# Designing a minibinder against an Oxymonadida SKP1 component

The target was the putative SCF ubiquitin ligase SKP1 component from Oxymonadida, possibly a single domain of it.

Target sequence: MADSIKIKTKEGTIFTLPKNVALMCNQIKTAIENAEGDDIDLQNLGAAEMGKVVEWLNKHFEFDHAPARNEAEVKAYDEGFFDSLNVEGDKTLIFQTVLAANFLDIKPLVDLICAGIAKLLKGKKPEQIRAEFGIKNDFTPEEEKRIRAETAWLYK

Starting binder: GDDDEEEIFELYLILYHIVKKGAEKQIKEIEKVLKELDDDDDKKDKKKRRLLRKMLKKQKKAFRKLVRALMELIFEDADDFDDDDDVFKIIRRR

Folding the sequences together gives this model.
């Protein structure tokens, strides 16, 4: 078996990862176990978010295999990593990256980005968030009623 | 009061919208690939179809967990939790 794998995004961009780094993604681990070969075509992921995922995976592989793990260094790296996703005026990359991490089943990366999103939203009004993210409410009253029923647990 | 509850719902609705629309795009791309593979009887394509169906099932369920995890972090005050806490552990407190 080759020592690396290639991941092709929807734009056709190819990321090459050492296999042991790629195994940090449970979805890629599954693909390798199903004998899909060394090339994985992920048409549902874009190059921008995949690039950020690969960057994080490589760095965390280094942390995980260092002779001594420095937790302050890991924390500082992760904070800077989230900051690099938080482009002023455009929050698209944050959500693209968390969705990619969630799809690839990279639990610590999902946790990191979710914590960062929560800190960004804390204390902000919905109107501010909608303006910042460019989100219009286009749900029908019937859809809102159904969604509201799902949130009863939040109030109690 | 009622103003607080409406603000909470609006936040949930915003996150639900963003995450659901992103997940729907991913689901649509996987379904497109599956349709193309269903027209081919090659053994290699059979394994790829099985993998993509597994991914599709997981993706259809995953976005709701993500939205819930985000809401729990916001309302549980993320500053009170260790930075390496599993986001899904917060959900299980309920």
């Amino acid at each position: 078996m080759a020592d690396s794998i290639k991941i092709k995004t929807k734009e056709g961009t190819i990321f090459t990862l050492p296999k042991n780094v790629a195994l940090m993604c449970n979805q890629i681990k599954t693909a390798i176990e199903n004998a899909e070969g060394d090339d994985i075509d992920l048409q549902n992921l874009g190059a921008a978010e995949m690039g950020k995922v690969v960057e994080w995976l490589n760095k965390h592989f280094e942390f995980d295999h260092a002779p001594a793990r420095n937790e302050a260094e890991v924390k500082a790296y992760d904070e800077g990593f989230f900051d690099s996703l938080n482009v002023e005026g455009d929050k698209t990359l944050i959500f693209q990256t968390v969705l990619a991490a969630n799809f690839l089943d990279i639990k610590p990366l999902v946790d990191l980005i979710c914590a960062g999103i929560a800190k960004l939203l804390k204390g902000k009004k919905p109107e501010q968030i909608r303006a910042e993210f460019g989100i219009k409410n286009d749900f029908t009253p019937e859809e809102e009623k159904r969604i509201r029923a799902e949130t009863a647990w939040l109030y109690k | 009061g009622d103003d607080d509850e409406e603000e909470i719902f609006e936040l949930y609705l915003i996150l639900y919208h963003i995450v659901k629309k992103g997940a729907e795009k991913q689901i649509k791309e996987i379904e497109k690939v599956l349709k193309e593979l269903d027209d081919d009887d090659d053994k290699k394509d059979k394994k790829k179809r099985r993998l993509l169906r597994k991914m599709l099932k997981k993706q259809k369920k995953a976005f709701r967990k993500l939205v819930r995890a985000l809401m729990e972090l916001i309302f549980e005050d993320a500053d009170d939790f260790d930075d390496d806490d599993d986001v899904f552990k917060i959900i299980r407190r309920r």

All structures and binding effects here were computed, and none was measured.

## Both binder helices against the target's Pro126 and Asn102 regions

The first variant combined Glu6 to Gln, Leu11 to Pro and Leu66 to Phe, which made the binder stick less tightly in the prediction. Gln6 lost the salt bridge to the target's Arg148, and the pose shifted. Phe66, in helix 2, reached beyond the target's Val98 to Cys114 and Ile117, but a proline inside helix 1, unable to donate a backbone hydrogen bond, may have outweighed that gain.

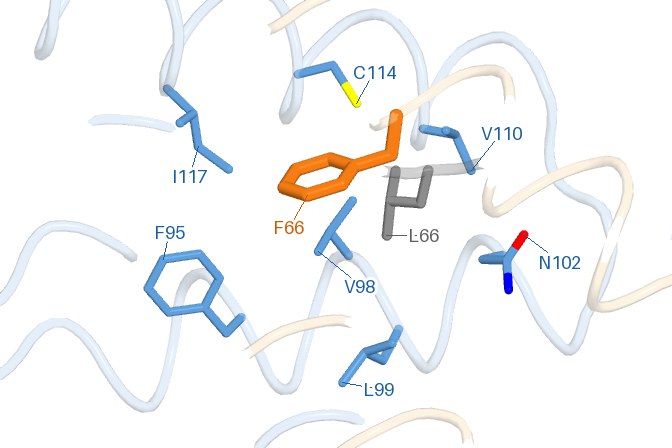
Leu66 to Phe near the target's Val98, Cys114 and Ile117, with the old side chain gray, the new one orange and target residues blue. Here and below, any dashes link polar atoms that lie close in one sampled model; the text counts only contacts that most of the models share.

For Glu10 to Arg, Leu11 to Val and Ala62 to Arg, the computed verdict was stabilizing. Ala62 had only grazed the target's Asn102, whereas Arg62 hydrogen-bonded to the target's Gln27 and the backbone of Asn102 and Phe103, and took over the salt bridge to Asp105 from binder Lys58. Val11 settled against the target's Pro126 and Ile129, and position 10 switched its salt bridge from Arg130 to Glu144. Arg62 looked the likeliest contributor, though it was not isolated. All three mutations entered the parent sequence, the best design so far.

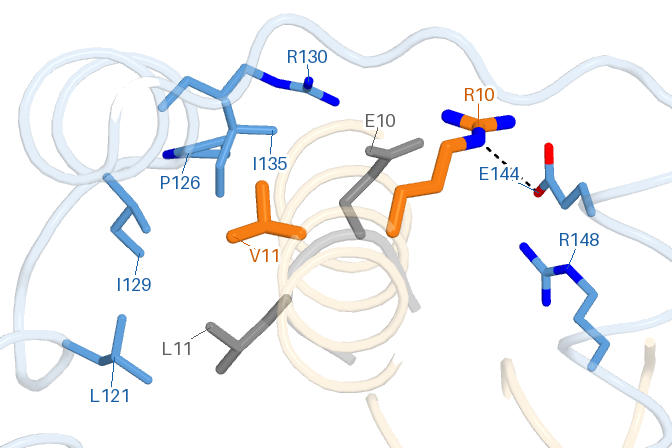
Glu10 to Arg and Leu11 to Val among the target's Pro126, Ile129, Arg130 and Glu144.

The predicted effect of Gln26 to Leu, Gln59 to Glu and Phe75 to Leu was about nil, so the parent sequence stayed. Leu26 rested on the target's Asn44 and Phe103, which glutamine had merely brushed, but Glu59 and binder Ile30 lost their packing on Phe103. The gains and losses may have cancelled.

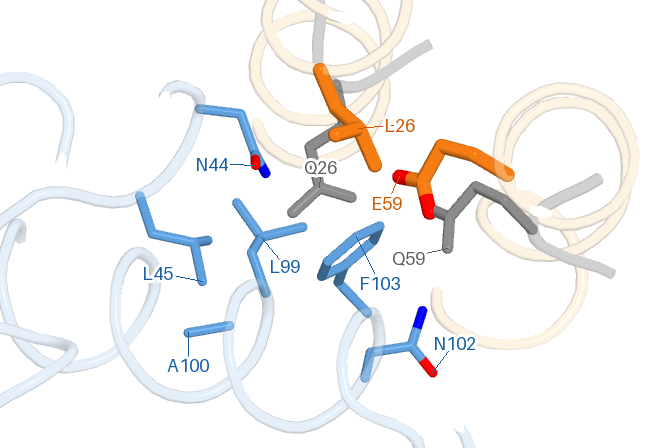
Gln26 to Leu and Gln59 to Glu beside the target's Asn44 and Phe103.

## Helix 1 along the target's C-terminal region

The variant with Glu7 to Ile, Tyr12 to Ile and Arg92 to Ile was a worse predicted binder than the parent sequence. Ile7 still met the target's Pro126, and Ile12 lay against Thr151, Leu154 and Tyr155. Those contacts did not explain the decline, but binder Arg10 lost its salt bridge to the target's Glu144, and binder Val11 left Ile129.

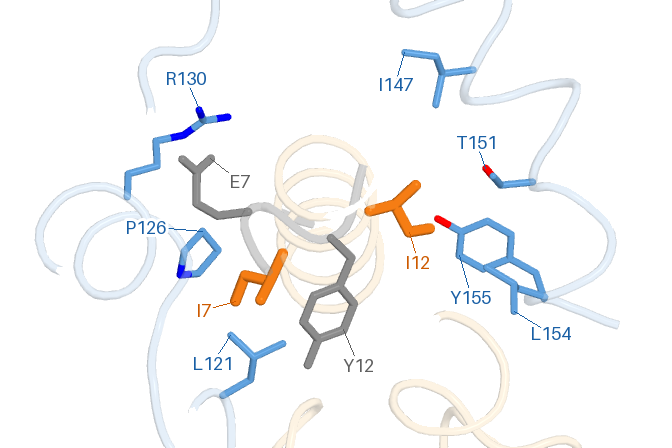
Tyr12 to Ile and Glu7 to Ile near the target's Pro126, Thr151, Leu154 and Tyr155.

Put simply, Glu6 to Ala with Phe9 to Leu loosened predicted binding. Both original side chains had engaged the target's Arg148, the glutamate through its charge and the phenylalanine through packing. Ala6 made no lasting contact and Leu9 only skimmed the target's Glu144, so releasing Arg148 was the probable cost.

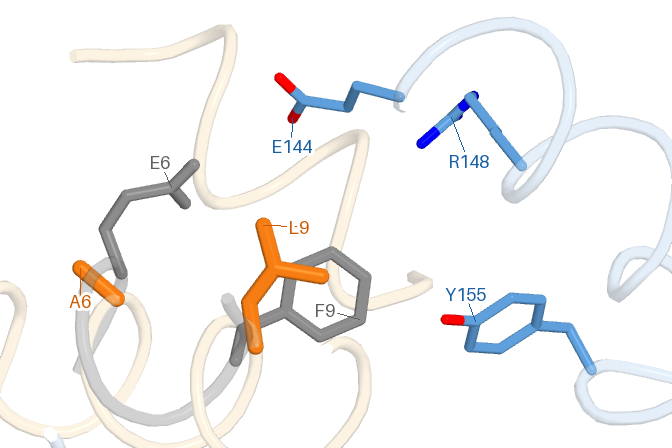
Phe9 to Leu and Glu6 to Ala beside the target's Glu144 and Arg148.

Glu7 to Tyr with Val11 to Ala came out as destabilizing in the model. Tyr7 lay across the target's Lys125 as well as Pro126, but Ala11 scarcely reached Ile129, where valine had covered both that residue and Pro126. A lone methyl group was probably too small for this hydrophobic spot.

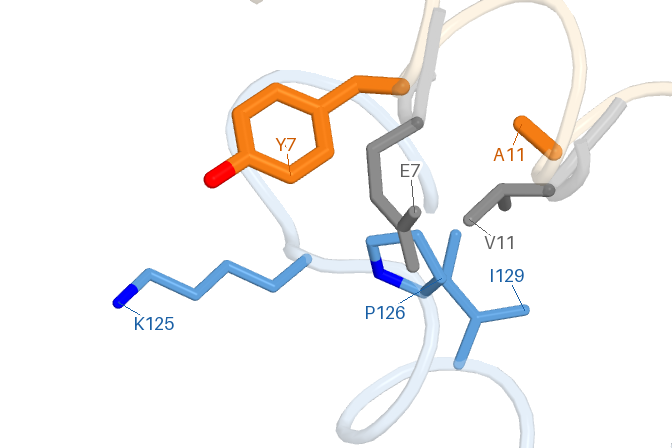
Glu7 to Tyr and Val11 to Ala by the target's Lys125, Pro126 and Ile129, with the old binder laid onto the new pose.

His17 to Lys, Arg68 to Ala and Arg92 to Ala had essentially no computed effect and were not kept. Lys17 retained the histidine's contact with the target's Phe139, adding a salt bridge to Asp138 and a hydrogen bond to the Lys136 backbone. Ala68 gave up the target's Trp153. Either these changes balanced or neither mattered much.

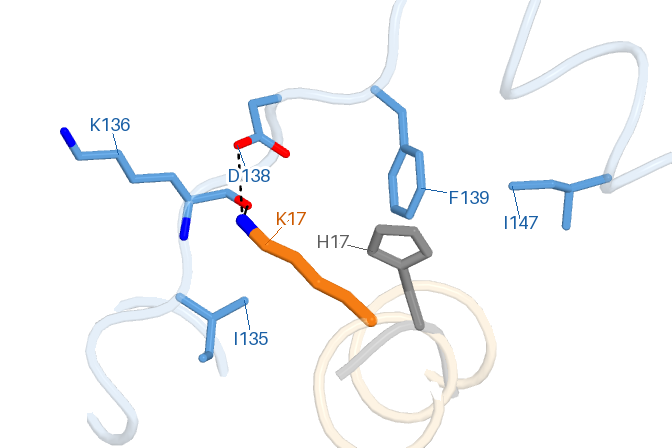
His17 to Lys next to the target's Lys136, Asp138 and Phe139.

## The patch around the target's Phe103

The variant carrying Gln26 to Ala, Gln59 to Thr and Phe81 to Tyr was predicted to bind better than the parent sequence. Ala26 sat against the target's Asn44 and Phe103. Thr59 kept the glutamine's packing on Phe103 and added a hydrogen bond to the target's Gln27, neither of which Glu59 had managed. Binder Val19 and Phe63 also gained the target's Leu99, suggesting that the smaller side chains allowed a closer fit. Tyr81 had no stable target contact, but all three mutations were carried forward.

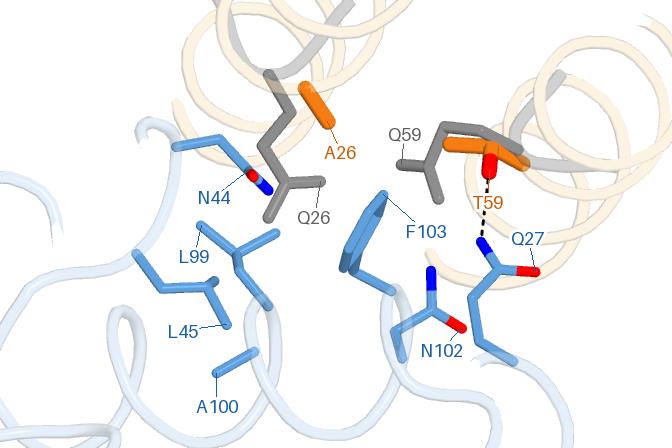
Gln26 to Ala and Gln59 to Thr around the target's Gln27, Asn44 and Phe103.

## The hydrophobic face of helix 1

Together, Asp2 to Lys, Ile14 to Leu and Ile18 to Lys made the modelled binder hold less tightly. Ile14 had touched the target's Pro126, Ile129, Arg130 and Ile135, whereas Leu14 met only Ile135 and Phe139 in a shifted pose. Lys18 kept the target's Phe95 but lost Ile135, and position 2 stayed off the interface. Isoleucine's shape and lack of charge probably suited this greasy surface better.

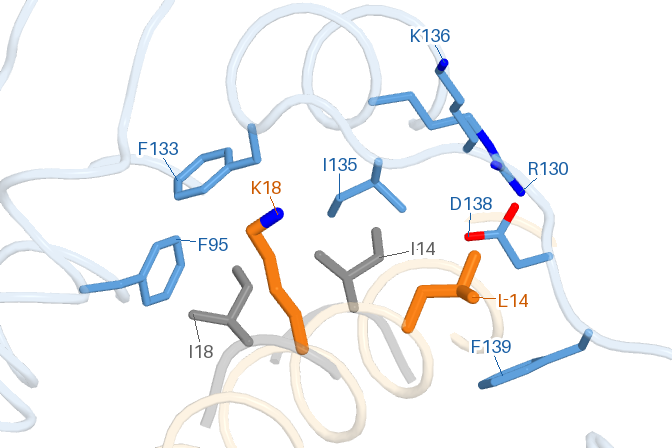
Ile14 to Leu and Ile18 to Lys near the target's Phe95, Ile135 and Phe139.

For Phe9 to Arg, Val11 to Met and Ile14 to Asp, the predicted verdict was strongly destabilizing. The binder could not be placed reliably, so there were no new contacts to interpret. Plausibly, Asp14 put a charge into the target's cluster of Pro126, Ile129 and Ile135, while Arg9 faced the like-charged Arg148.

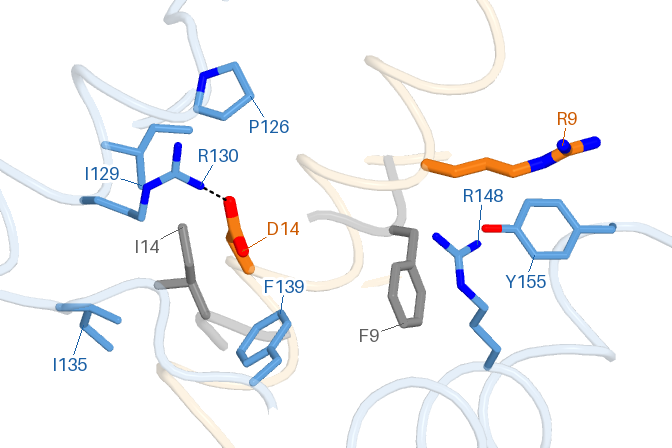
Phe9 to Arg and Ile14 to Asp, with the target's Pro126, Ile129, Ile135 and Arg148.

The computed effect of Glu6 to Ala, Phe9 to Tyr and Val11 to Ala was very unfavorable. Ala6 lost the salt bridge to the target's Arg148, and Ala11 again hardly reached Ile129. In a shifted pose, Tyr9 kept the target's Ile147 but left Arg148 for Thr151 and Leu154. Both alanines had appeared in weaker variants before, so the tyrosine could not be blamed alone.

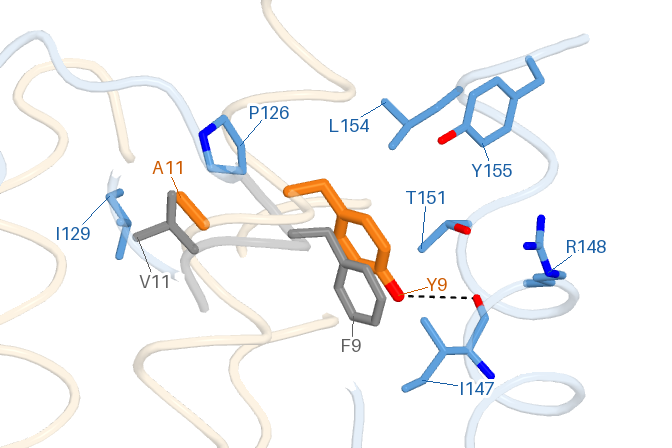
Phe9 to Tyr and Val11 to Ala near the target's Ile129, Ile147, Arg148 and Leu154.

## Helix 2 at the target's Asn102 and Asp105

The variant with Arg62 to Tyr, Tyr81 to Phe and Ile91 to Leu was expected to bind worse than the parent sequence. Tyr62 only grazed the target's Asn102, forfeiting the arginine's backbone hydrogen bonds and its salt bridge to Asp105. Phe81 stayed clear of the target, and a new contact between Leu91 and the target's Asp111 apparently did not compensate.

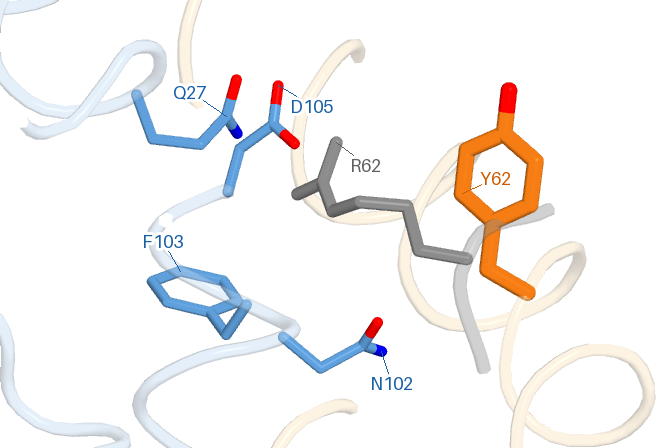
Arg62 to Tyr facing the target's Asn102, Phe103 and Asp105.

Tyr12 to Phe, Leu15 to Phe and Arg62 to Gln weakened the predicted grip. Gln62 hydrogen-bonded to the target's Asn102 and Asp105 but, being neutral, could not form the salt bridge. Phe15 extended from the target's Phe95 to Leu121 and Phe133, while Phe12 lost Ile147 and Trp153. The pose shifted, so the extra bulk at position 15 may have mattered alongside the missing charge.

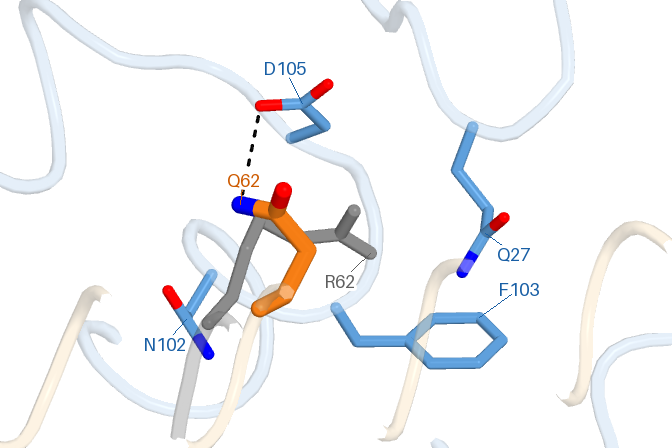
Arg62 to Gln beside the target's Asn102, Phe103 and Asp105.

## The length of helix 2 and the start of helix 1

Phe63 to Tyr, Ile74 to Tyr and Arg94 to Glu were computed to be destabilizing. Tyr63 kept the target's Leu99 but lost Phe103. Tyr74 kept the target's Leu121 and gained a backbone hydrogen bond to Lys122, but lost Ala118. Glu94 had no lasting contact. The larger, more polar tyrosines probably fitted these nonpolar sites less well.

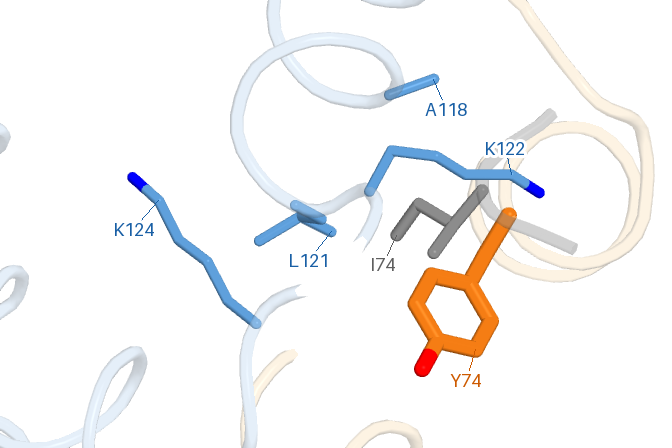
Ile74 to Tyr near the target's Ala118, Leu121 and Lys122.

The predicted effect of Glu7 to Arg with Ala69 to Lys was favorable. Ala69 had made no steady contact, whereas Lys69 lay along the target's Cys114 and formed a salt bridge with Asp111, despite the nearby positive Lys107. Arg7 kept the target's Pro126 but gave up the salt bridge to Lys125. The lysine was therefore the likelier source of the gain, and both mutations joined the parent sequence.

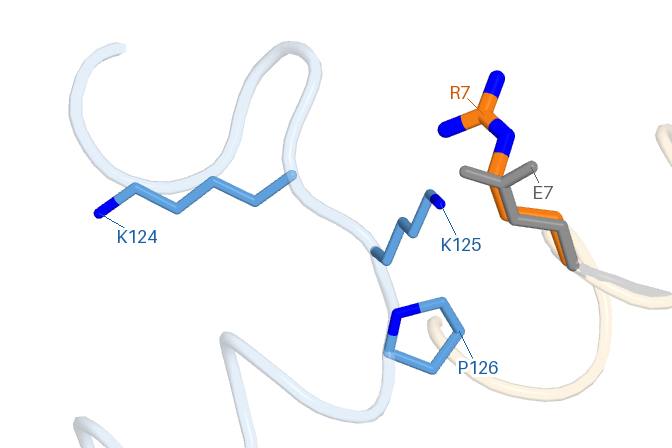
Glu7 to Arg by the target's Lys124, Lys125 and Pro126.

The variant with Met55 to Ile, Lys58 to Met and Arg62 to Ala was a far worse predicted binder than the parent sequence. Ile55 moved from the target's Gln27 to Leu42, Asn44 and Phe103, and Met58 took up Gln27. Ala62, however, lost the arginine's whole polar network, including the salt bridge to the target's Asp105. Every variant replacing Arg62 had fared worse, pointing to that loss as the main cause.

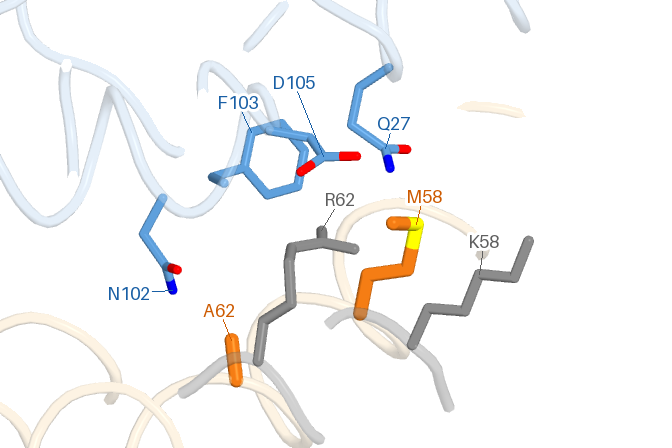
Arg62 to Ala and Lys58 to Met near the target's Gln27, Asn102 and Asp105.

Val11 to Trp with Phe88 to Trp made the binder stick much less tightly in the model. Position 88 stayed off the interface. Trp11 touched the target's Leu121 and Pro126 in addition to Ile129, but binder Ile14 lost Ile129 and binder Leu15 lost Phe95. The bulky ring probably pried its neighbors away.

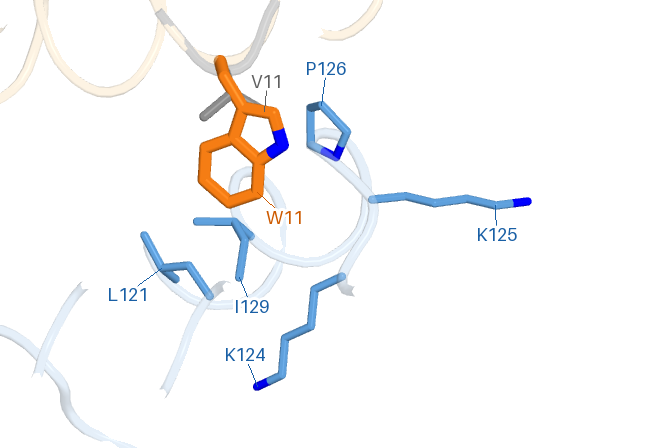
Val11 to Trp among the target's Leu121, Pro126 and Ile129.

## The whole interface

The best design was the parent sequence as it stood after Glu7 to Arg and Ala69 to Lys. It was predicted to bind far better than the starting binder, with a confidently modelled interface.

Final binder: GDDDEERIFRVYLILYHIVKKGAEKAIKEIEKVLKELDDDDDKKDKKKRRLLRKMLKKTKKRFRKLVRKLMELIFEDADDYDDDDDVFKIIRRR

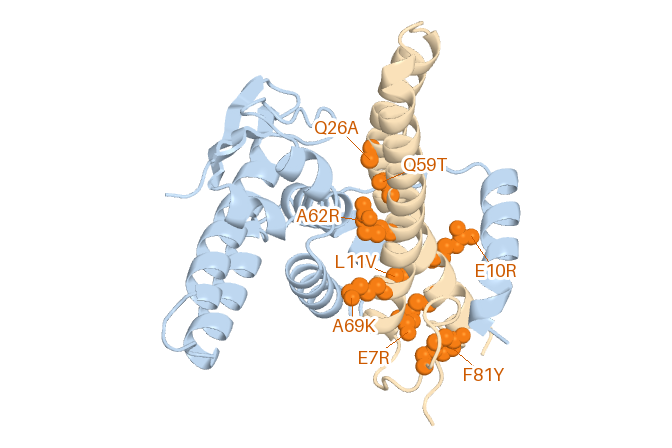
The final complex, with the target pale blue, the binder pale orange and side chains that differ from the start as orange spheres.

Because mutations came in groups, each preference is an inference. On binder helix 1, the predictions favored Glu6 and Phe9 against the target's Arg148, a compact valine at 11 against Ile129, and isoleucines at 14 and 18 on the nonpolar surface around Ile135. Near the target's Phe103, they favored small side chains, Ala26 and Thr59, with the threonine hydrogen-bonded to Gln27.

On binder helix 2, the clearest preference was for Arg62, long and charged enough to engage both the target's Asp105 and the backbone of Asn102 and Phe103. The predictions also favored Lys69 opposite the target's Asp111, with Phe63 and Ile74 on the hydrophobic sites at Leu99 and Leu121. They argued against proline, alanine or bulky residues at binder position 11, charges at 9, 14 or 18, tyrosines at 63 and 74, and giving up Glu6 or Arg62.